# Side-chain swaps in an antibody Fv modelled against a Microbacterium DUF5655 protein

The starting design was an antibody Fv whose loops lay across a largely helical face of its target, a DUF5655 domain-containing protein from an unclassified Microbacterium.

Target sequence: MDQEPTVEQYLDGKSPEVVALYDRFIELAEGCGPFIYSVNKSAITIKGTRRGFAGVVPGDDHLRGYLDLTRAIGADPRIQRSAPYESRLFVNYFRVTSLDEMDDTFAQWLAEAYEVGRGAHLAGPKQR

Starting Fv: VH: QVQLVQSGPEVKKPGASVKVSCKASGYTFIYHIMSWVRQAPGQGLEWLGWINPLIGVPNYAQKFQGRVTMTTDTSTSTASMELRSLRSDDTAVYYCARQLSEKPEGLPQWVRAGLDPWGQGTLVTVSS VL: DIQMTQSPVSLSASVGDRVTITCRASQSISKYLNWYQQKPGRAPKLLIYYASRLHTGGPSRFSGRGSETEFSLTISSLQPEDFATYYCQQDYSTLFTFGQGTKLEIK

Structure prediction before any mutation:
């Protein structure tokens, strides 16, 4: 069985600027509430009590990743694309190159994703 | 300097409600969940829940579900907790406390780092 | 909910003694275990987080260890100001819980 990668391996060789982007992302995620890491070959993923809700992949000069929300995020230069995912979710792919891009709006998206991680999307009636 | 300053003591009759406020200063209020913890005279610490100030979404202990409401006002950096249908065994000192997260030296990831600081506490006395 | 059980409930010790207090979790909590000191009439004060990390400004005579379900707090040389009640607390789950406390009396 192949060993899963570690956060250290994902960050190995990355510039201080990319590491800072990763640290900012995780700092914002910690502000939402308790979660655990689930690092795999596709991404550094983070999971709430019910399911995974976000993931990141450090690049050479950027941080890319995704956020699982109950909606597609509208037009925003940080959002590369959005796609339906399962019956009630959208995966929103993002790419950021500066700390300034992880602002209060980004923090709000991450907080919405955290609620998906707690299973909030499963509690509501389908008509709503 | 990081501070949490709580409202003054309250005396209530059974069946009433009480609202305790907690004013935060010295840190970015919306990036940390806030817990409420109480302590009856001569007893241990009992957690009531936390709230994410960024999105205003609380998470309550099951024992208090239906009787407690936690809110925040981001314009004043103030968290509030209301406990309804008071009983004599609700007599306690009520604390607000900020959740920390840290990236400890020698660890690859951020971790939850407990509650710091705590407010000074608010005595709520429920007697007929 | 994750139950946290402290032992002993109370103890007395002399200045200079080495004191150890234990905390057991009803399920694995990894290292998400914090220790607080509370003096009478005061709010609790964070001492140790993540099982073994001393919080900024805490005295170096306090140390923590453990993982999974069994944890301990040790005071290497008890001082008069260490008279207090000590609580463990888990922040592993979204439903935080405290141990019942250990009252430490100095003789």
């Amino acid at each position: 069985m192949d060993q899963e990668p570690t956060v250290e391996q994902y960050l190995d060789g990355k510039s201080p600027e990319v590491v800072a982007l990763y640290d900012r992302f995780i700092e914002l995620a910690e502000g939402c509430g308790p979660f655990i890491y689930s690092v795999n070959k596709s991404a550094i993923t983070i999971k709430g009590t019910r399911r995974g809700f976000a993931g990141v992949v450090p690049g050479d000069d950027h941080l890319r990743g995704y956020l699982d929300l109950t909606r597609a995020i509208g037009a925003d230069p940080r959002i590369q694309r959005s796609a339906p995912y399962e019956s009630r979710l959208f995966v929103n792919y993002f790419r950021v190159t500066s700390l300034d891009e992880m602002d209060d709006t980004f923090a709000q998206w991450l907080a919405e994703a955290y609620e998906v991680g707690r299973g909030a999307h499963l509690a509501g009636p389908k008509q709503r | 300097q990081v501070q949490l300053v709580q409202s003054g003591p309250e005396v209530k009759k059974p069946g009433a409600s009480v609202k305790v406020s907690c004013k935060a200063s010295g840190y970015t209020f919306i990036y940390h969940i806030m817990s409420w913890v109480r302590q009856a005279p001569g007893q241990g610490l009992e957690w009531l829940g936390w709230i994410n100030p960024l999105i205003g979404v609380p998470n309550y202990a099951q024992k208090f579900q239906g009787r407690v409401t936690m809110t925040t006002d981001t314009s004043t950096s103030t968290a509030s907790m209301e406990l309804r249908s008071l009983r004599s065994d609700d007599t306690a000192v009520y604390y607000c406390a900020r959740q920390l997260s840290e990236k400890p030296e020698g660890l690859p990831q951020w971790v939850r780092a407990g509650l710091d600081p705590w407010g000074q506490g608010t005595l709520v006395t429920v007697s007929s | 909910d994750i139950q946290m059980t402290q032992s002993p409930v109370s103890l007395s010790a002399s200045v200079g003694d080495r004191v150890t207090i234990t905390c057991r979790a009803s399920q694995s909590i990894s290292k998400y275990l914090n220790w607080y000191q509370q003096k009478p009439g005061r709010a609790p004060k964070l001492l140790i987080y993540y099982a073994s990390r001393l919080h900024t400004g805490g005295p170096s005579r306090f140390s923590g260890r453990g993982s999974e379900t069994e944890f301990s707090l040790t005071i290497s040389s008890l001082q008069p100001e260490d008279f207090a009640t000590y609580y463990c607390q888990q922040d592993y789950s979204t439903l935080f819980t405290f141990g019942q406390g250990t009252k430490l009396e100095i003789k």

All structures and outcomes here were computed, so every statement about binding is a prediction from a modelled interface, not a measurement. Numbering runs sequentially along each chain instead of following an antibody scheme. Binder residues are marked VH or VL, and all others belong to the target.

CDR-H3 lay along the helix bearing Asp23 and Glu30, CDR-H2 met the helix running from Asp104 to Arg118, and VH Tyr31 in CDR-H1 bridged the two. Residues from VH and VL gathered around the Gly33–Pro34 loop. Each variant was built on the best design so far, called the parent, and compared with it.

## 1. VL D91Q

VL Asp91, in CDR-L3, only grazed Pro34 before its swap to glutamine. Scoring D91Q suggested much poorer binding to the target, and the parent was kept. VL Gln91 made no persistent target contact. So marginal a loss hardly explains the result, though the aspartate may have helped organize the surrounding binder loops.

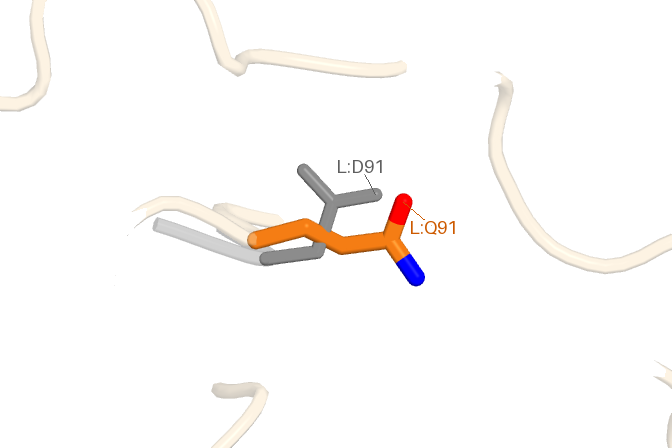
Close-up of VL D91Q, with the old side chain in gray and the new in orange; target residues, blue in these views, are too distant to appear here. These views use one predicted model apiece and draw its polar contacts as dashes; the text counts only contacts that most of the models share.

## 2. VH Y31F

VH Tyr31 hydrogen-bonded to Arg24 and Asp104 and rested against Leu28, and this swap removed its hydroxyl. The Y31F variant was expected to bind more weakly than the parent and was set aside. VH Phe31 still packed against Leu28 and Arg24, but without hydrogen bonding. The hydroxyl probably mattered because it offered a polar partner to the charged residues beside the ring.

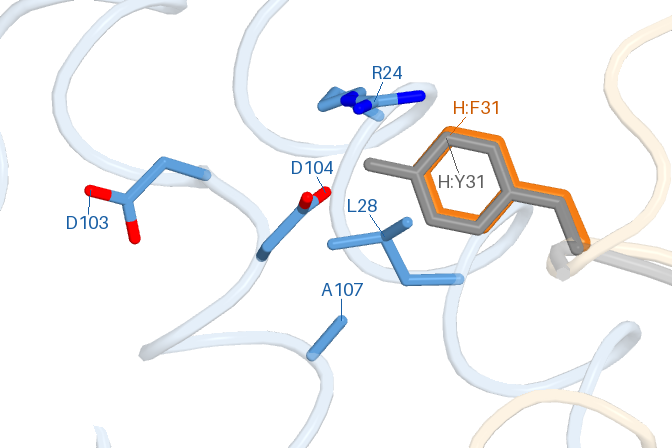
VH Y31F with target Arg24, Leu28, Asp104 and Ala107.

## 3. VH L54N and VH R112G

VH Leu54, in CDR-H2, lay against Ala107, while VH Arg112, in CDR-H3, touched Pro34 and hydrogen-bonded to the Phe35 backbone. The double mutant was predicted to bind far less avidly than the parent, and neither swap was retained. It could not be placed reliably on the target. Asparagine is a polar match for a nonpolar spot, and glycine has no side chain to reach Phe35, so either swap could have been responsible.

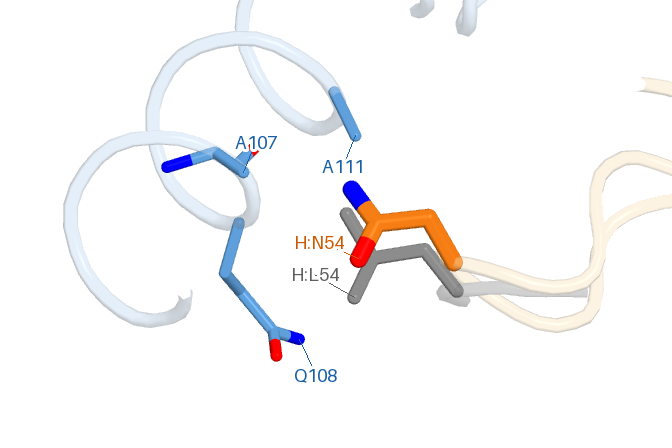
VH L54N laid onto the parent's pose, with target Ala107, Gln108 and Ala111.

## 4. VH Q99Y

VH Gln99, at the base of CDR-H3, had no lasting contact with the target and was replaced by tyrosine. In the model, Q99Y seemed to enhance affinity, and this variant became the parent.

VH Tyr99 packed against Gly33 and Pro34. Glycine leaves the backbone exposed and proline presents a nonpolar ring, which likely made a good seat for an aromatic face. Nearby, VH Ile33 left Gly33 and formed a backbone-to-backbone hydrogen bond with Gly31, VH Trp50 traded Pro34 for Arg118, and VH Tyr31 reached Ala107.

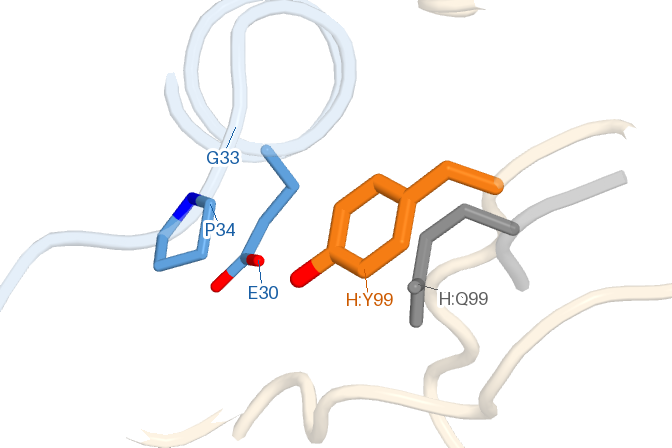
VH Q99Y with target Glu30, Gly33 and Pro34.

## 5. VH I30T

VH Ile30, in CDR-H1, leaned on Asp104 in the parent and was exchanged for the smaller, more polar threonine. Scoring I30T suggested much poorer binding, so isoleucine stayed. VH Thr30 did not engage the target steadily, and VH Tyr99 lost Gly33, although VH Arg112 gained packing against Phe35. Even beside an acidic residue, nonpolar bulk apparently served better than a short hydroxyl-bearing side chain.

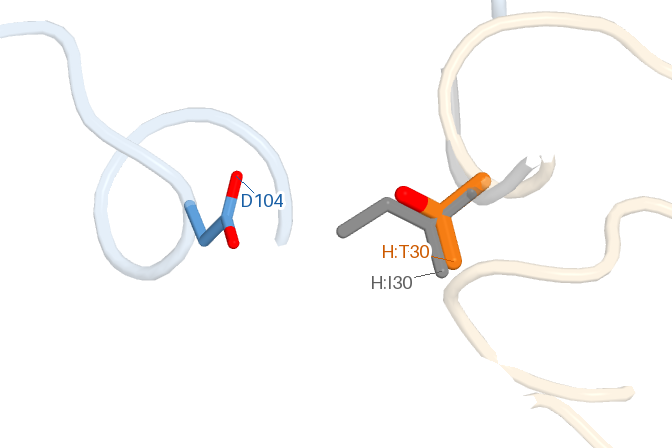
VH I30T with target Asp104.

## 6. VL S93A and VL T94L

In CDR-L3, VL Ser93 brushed Pro34, and VL Thr94 sat against Pro34 and Arg118. The S93A/T94L variant was expected to show far weaker binding than the parent and was dropped. No trustworthy pose emerged. Both swaps removed a hydroxyl, and leucine may have fitted poorly beside the charge of Arg118, but their effects could not be separated.

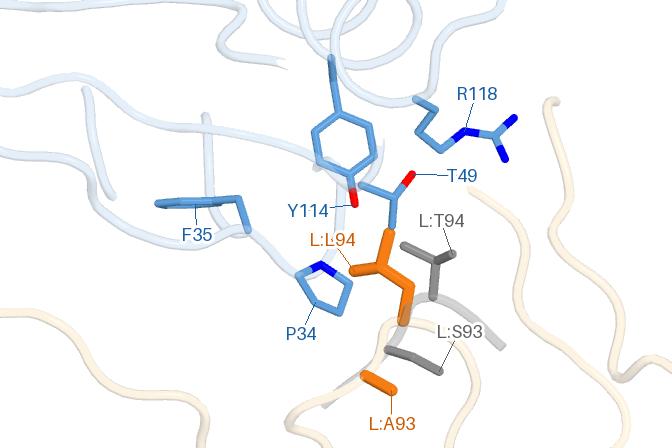
VL S93A and T94L with target Pro34, Thr49, Tyr114 and Arg118.

## 7. VH I33D

VH Ile33, in CDR-H1, packed on Cys32 and hydrogen-bonded through its backbone to Gly31, at the end of a target helix. The I33D mutant was predicted to bind much less avidly than the parent, which was retained. Its position on the target was uncertain. Aspartate would plausibly be costly here, since it puts a negative charge in a nonpolar contact at a helix C-terminus, where backbone carbonyls are already exposed.

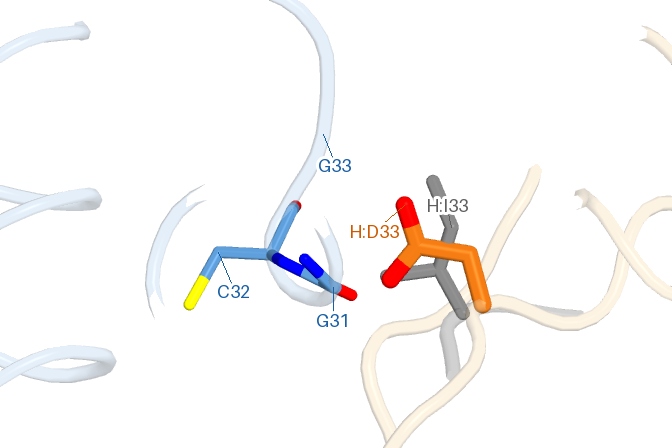
VH I33D laid onto the parent's pose, with target Gly31, Cys32 and Gly33.

## 8. VH Y99H

VH Tyr99, covering Gly33 and Pro34, was swapped for histidine. Y99H seemed to diminish predicted affinity sharply, and tyrosine was kept. The model found no dependable binding arrangement. A smaller, more polar ring may cover this loop poorly, although lost packing is probably not the whole reason, as the original glutamine had allowed a pose without steady contact here.

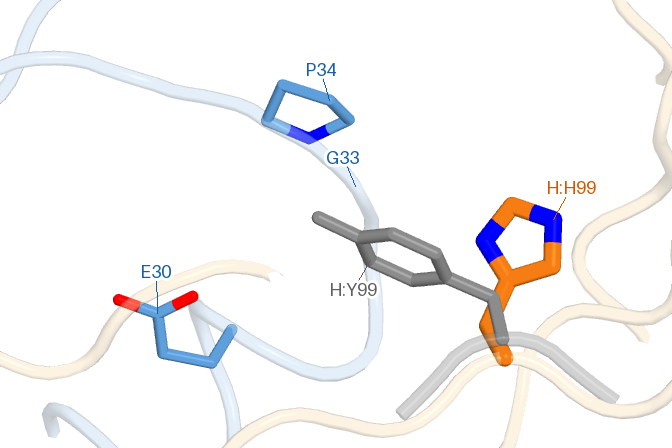
VH Y99H laid onto the parent's pose, with target Glu30, Gly33 and Pro34.

## 9. VH L54I and VL T94E

VH Leu54 by now touched Gln108 as well as Ala107, and VL Thr94 lay against Pro34 and Arg118. Scoring L54I with T94E suggested better binding to the target, and both swaps passed into the new parent.

VH Ile54 kept the contacts of the leucine. VL Glu94 gave up Pro34 but packed against Thr49 and Arg118, making a hydrogen bond to the former and a salt bridge to the latter. VH Trp110 also gained a hydrogen bond to the Asp23 backbone. Charge pairing with Arg118 is a plausible source of the gain, but neither swap was tested alone.

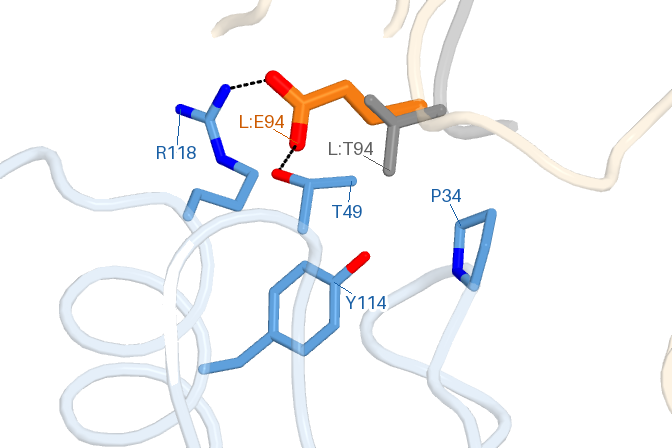
VL T94E with target Pro34, Thr49, Tyr114 and Arg118.

## 10. VH Y99D and VH R112L

Both CDR-H3 residues met Pro34, with VH Tyr99 also covering Gly33 and VH Arg112 hydrogen-bonding to the Phe35 backbone. The Y99D/R112L variant was expected to bind far more weakly than the parent and was not pursued. The complex could not be modelled with confidence. Losing the ring, losing the hydrogen-bond donor and making the loop more negative near Glu30 could each have contributed.

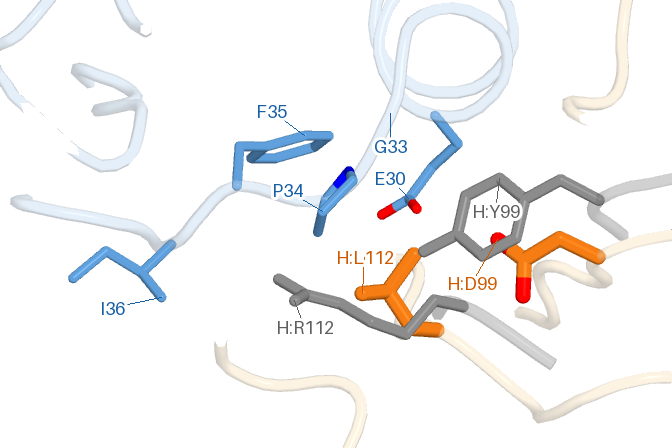
VH Y99D and R112L with target Glu30, Gly33, Pro34 and Phe35.

## 11. VH P58W

VH Pro58, in CDR-H2, made only glancing contact with Arg118 and was replaced by tryptophan. The P58W mutant was predicted to bind much less avidly than the parent, so proline remained.

VH Trp58 packed against Lys126, near the target's C-terminus, and formed a backbone hydrogen bond with it. VH Trp110 added a hydrogen bond to Asp23, and VH Arg112 added packing on Phe35. However, VH Trp50 lost Tyr114, VH Ile55 lost Glu115, and VH Asn59 lost its hydrogen bond to Arg118. Replacing the rigid proline with a bulky residue probably disturbed the fit of CDR-H2 along the helix, outweighing the gains.

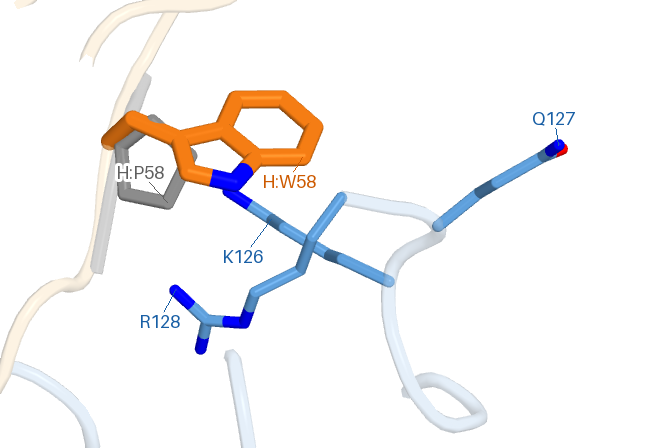
VH P58W with target Lys126, Gln127 and Arg128.

## 12. VH I54Y

VH Ile54, seated against Ala107 and Gln108, was changed to tyrosine. I54Y seemed to diminish modelled affinity greatly and was discarded. No convincing pose was obtained. Leucine and isoleucine had both been accommodated, so the space against this helix probably suited a medium aliphatic side chain but not a long aromatic one.

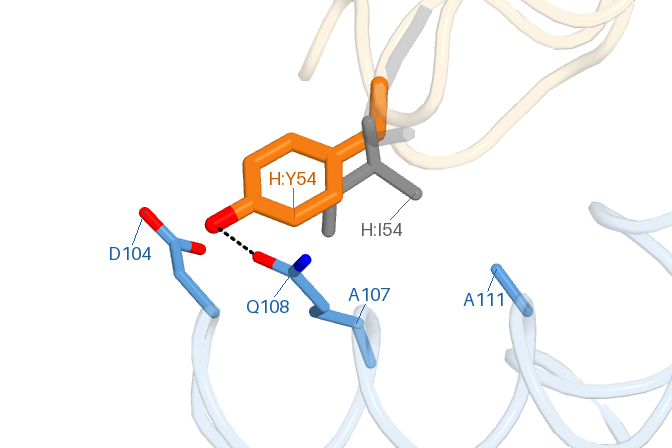
VH I54Y with target Asp104, Ala107, Gln108 and Ala111.

## 13. VH L100A

VH Leu100, in CDR-H3, had no stable target contact and was shortened to alanine. Scoring L100A suggested better binding, and the variant became the parent. VH Ala100 likewise stayed clear of the target, but VH Arg112 gained a salt bridge with Glu30 and VL Tyr92 came to rest on Ile36. The benefit was presumably indirect, with reduced bulk letting neighboring side chains settle closer.

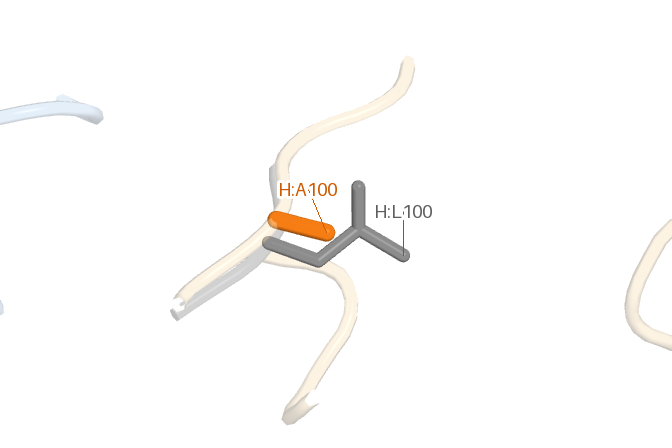
VH L100A, with no target residue near enough to be drawn.

## 14. VH I33Y

VH Ile33, still against Cys32 and backbone-bonded to Gly31, was swapped for tyrosine. The I33Y variant was expected to show much weaker binding than the parent and was not carried forward. It gave no reliable pose. The ring may have crowded the helix end; together with I33D, this pointed to a site needing a compact, nonpolar side chain.

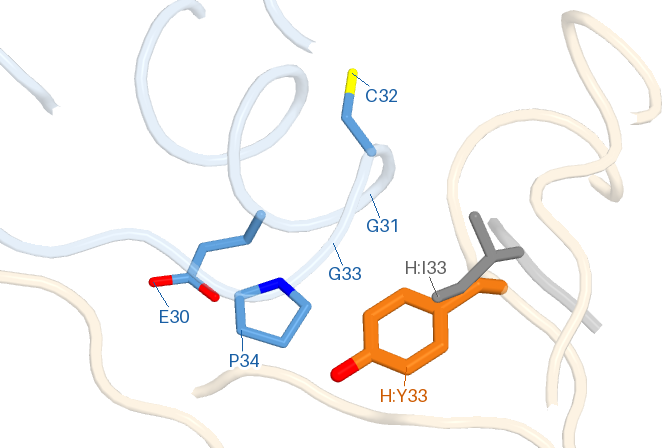
VH I33Y with target Glu30, Gly31, Cys32, Gly33 and Pro34.

## The best design and what the target favors

The best design was variant 13, carrying VH L54I, Q99Y and L100A with VL T94E. Its interface was modelled with confidence, and its predicted binding was far better than that of the starting Fv.

Final Fv: VH: QVQLVQSGPEVKKPGASVKVSCKASGYTFIYHIMSWVRQAPGQGLEWLGWINPIIGVPNYAQKFQGRVTMTTDTSTSTASMELRSLRSDDTAVYYCARYASEKPEGLPQWVRAGLDPWGQGTLVTVSS VL: DIQMTQSPVSLSASVGDRVTITCRASQSISKYLNWYQQKPGRAPKLLIYYASRLHTGGPSRFSGRGSETEFSLTISSLQPEDFATYYCQQDYSELFTFGQGTKLEIK

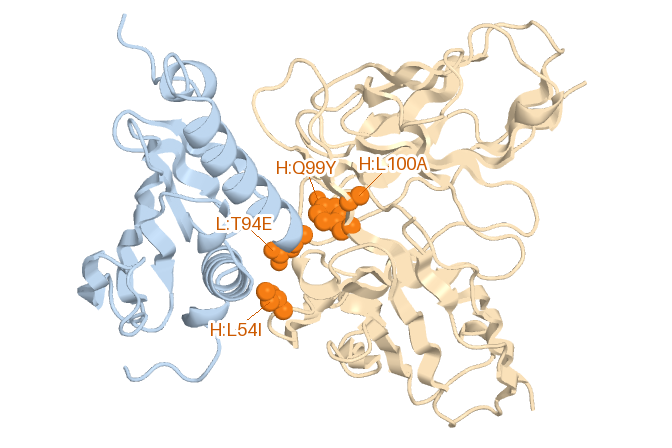
The whole final complex, with the target in pale blue, the binder in pale orange and side chains that differ from the start as orange spheres.

The predictions favored tyrosine at VH 99 over the Gly33–Pro34 loop and medium aliphatic side chains at VH 30, 33 and 54, against Asp104, Cys32 and Ala107 respectively. At VH 31 they favored tyrosine, whose hydroxyl could reach Asp104. Complementary charges completed the modelled interface, with VL Glu94 paired to Arg118, VH Arg112 to Glu30 and VH Lys103 to Asp23, although none was tested in isolation. VH Gln109 and Trp110, never varied, lined the Asp23 helix.

Away from direct contact, the predictions preferred a small residue at VH 100 and the original VH Pro58 and VL Asp91. They argued against tyrosine at VH 33 or 54, aspartate at VH 33, threonine at VH 30, phenylalanine at VH 31 and histidine at VH 99, and against reaching for the target's tail at the expense of the CDR-H2 contacts with Tyr114, Glu115 and Arg118.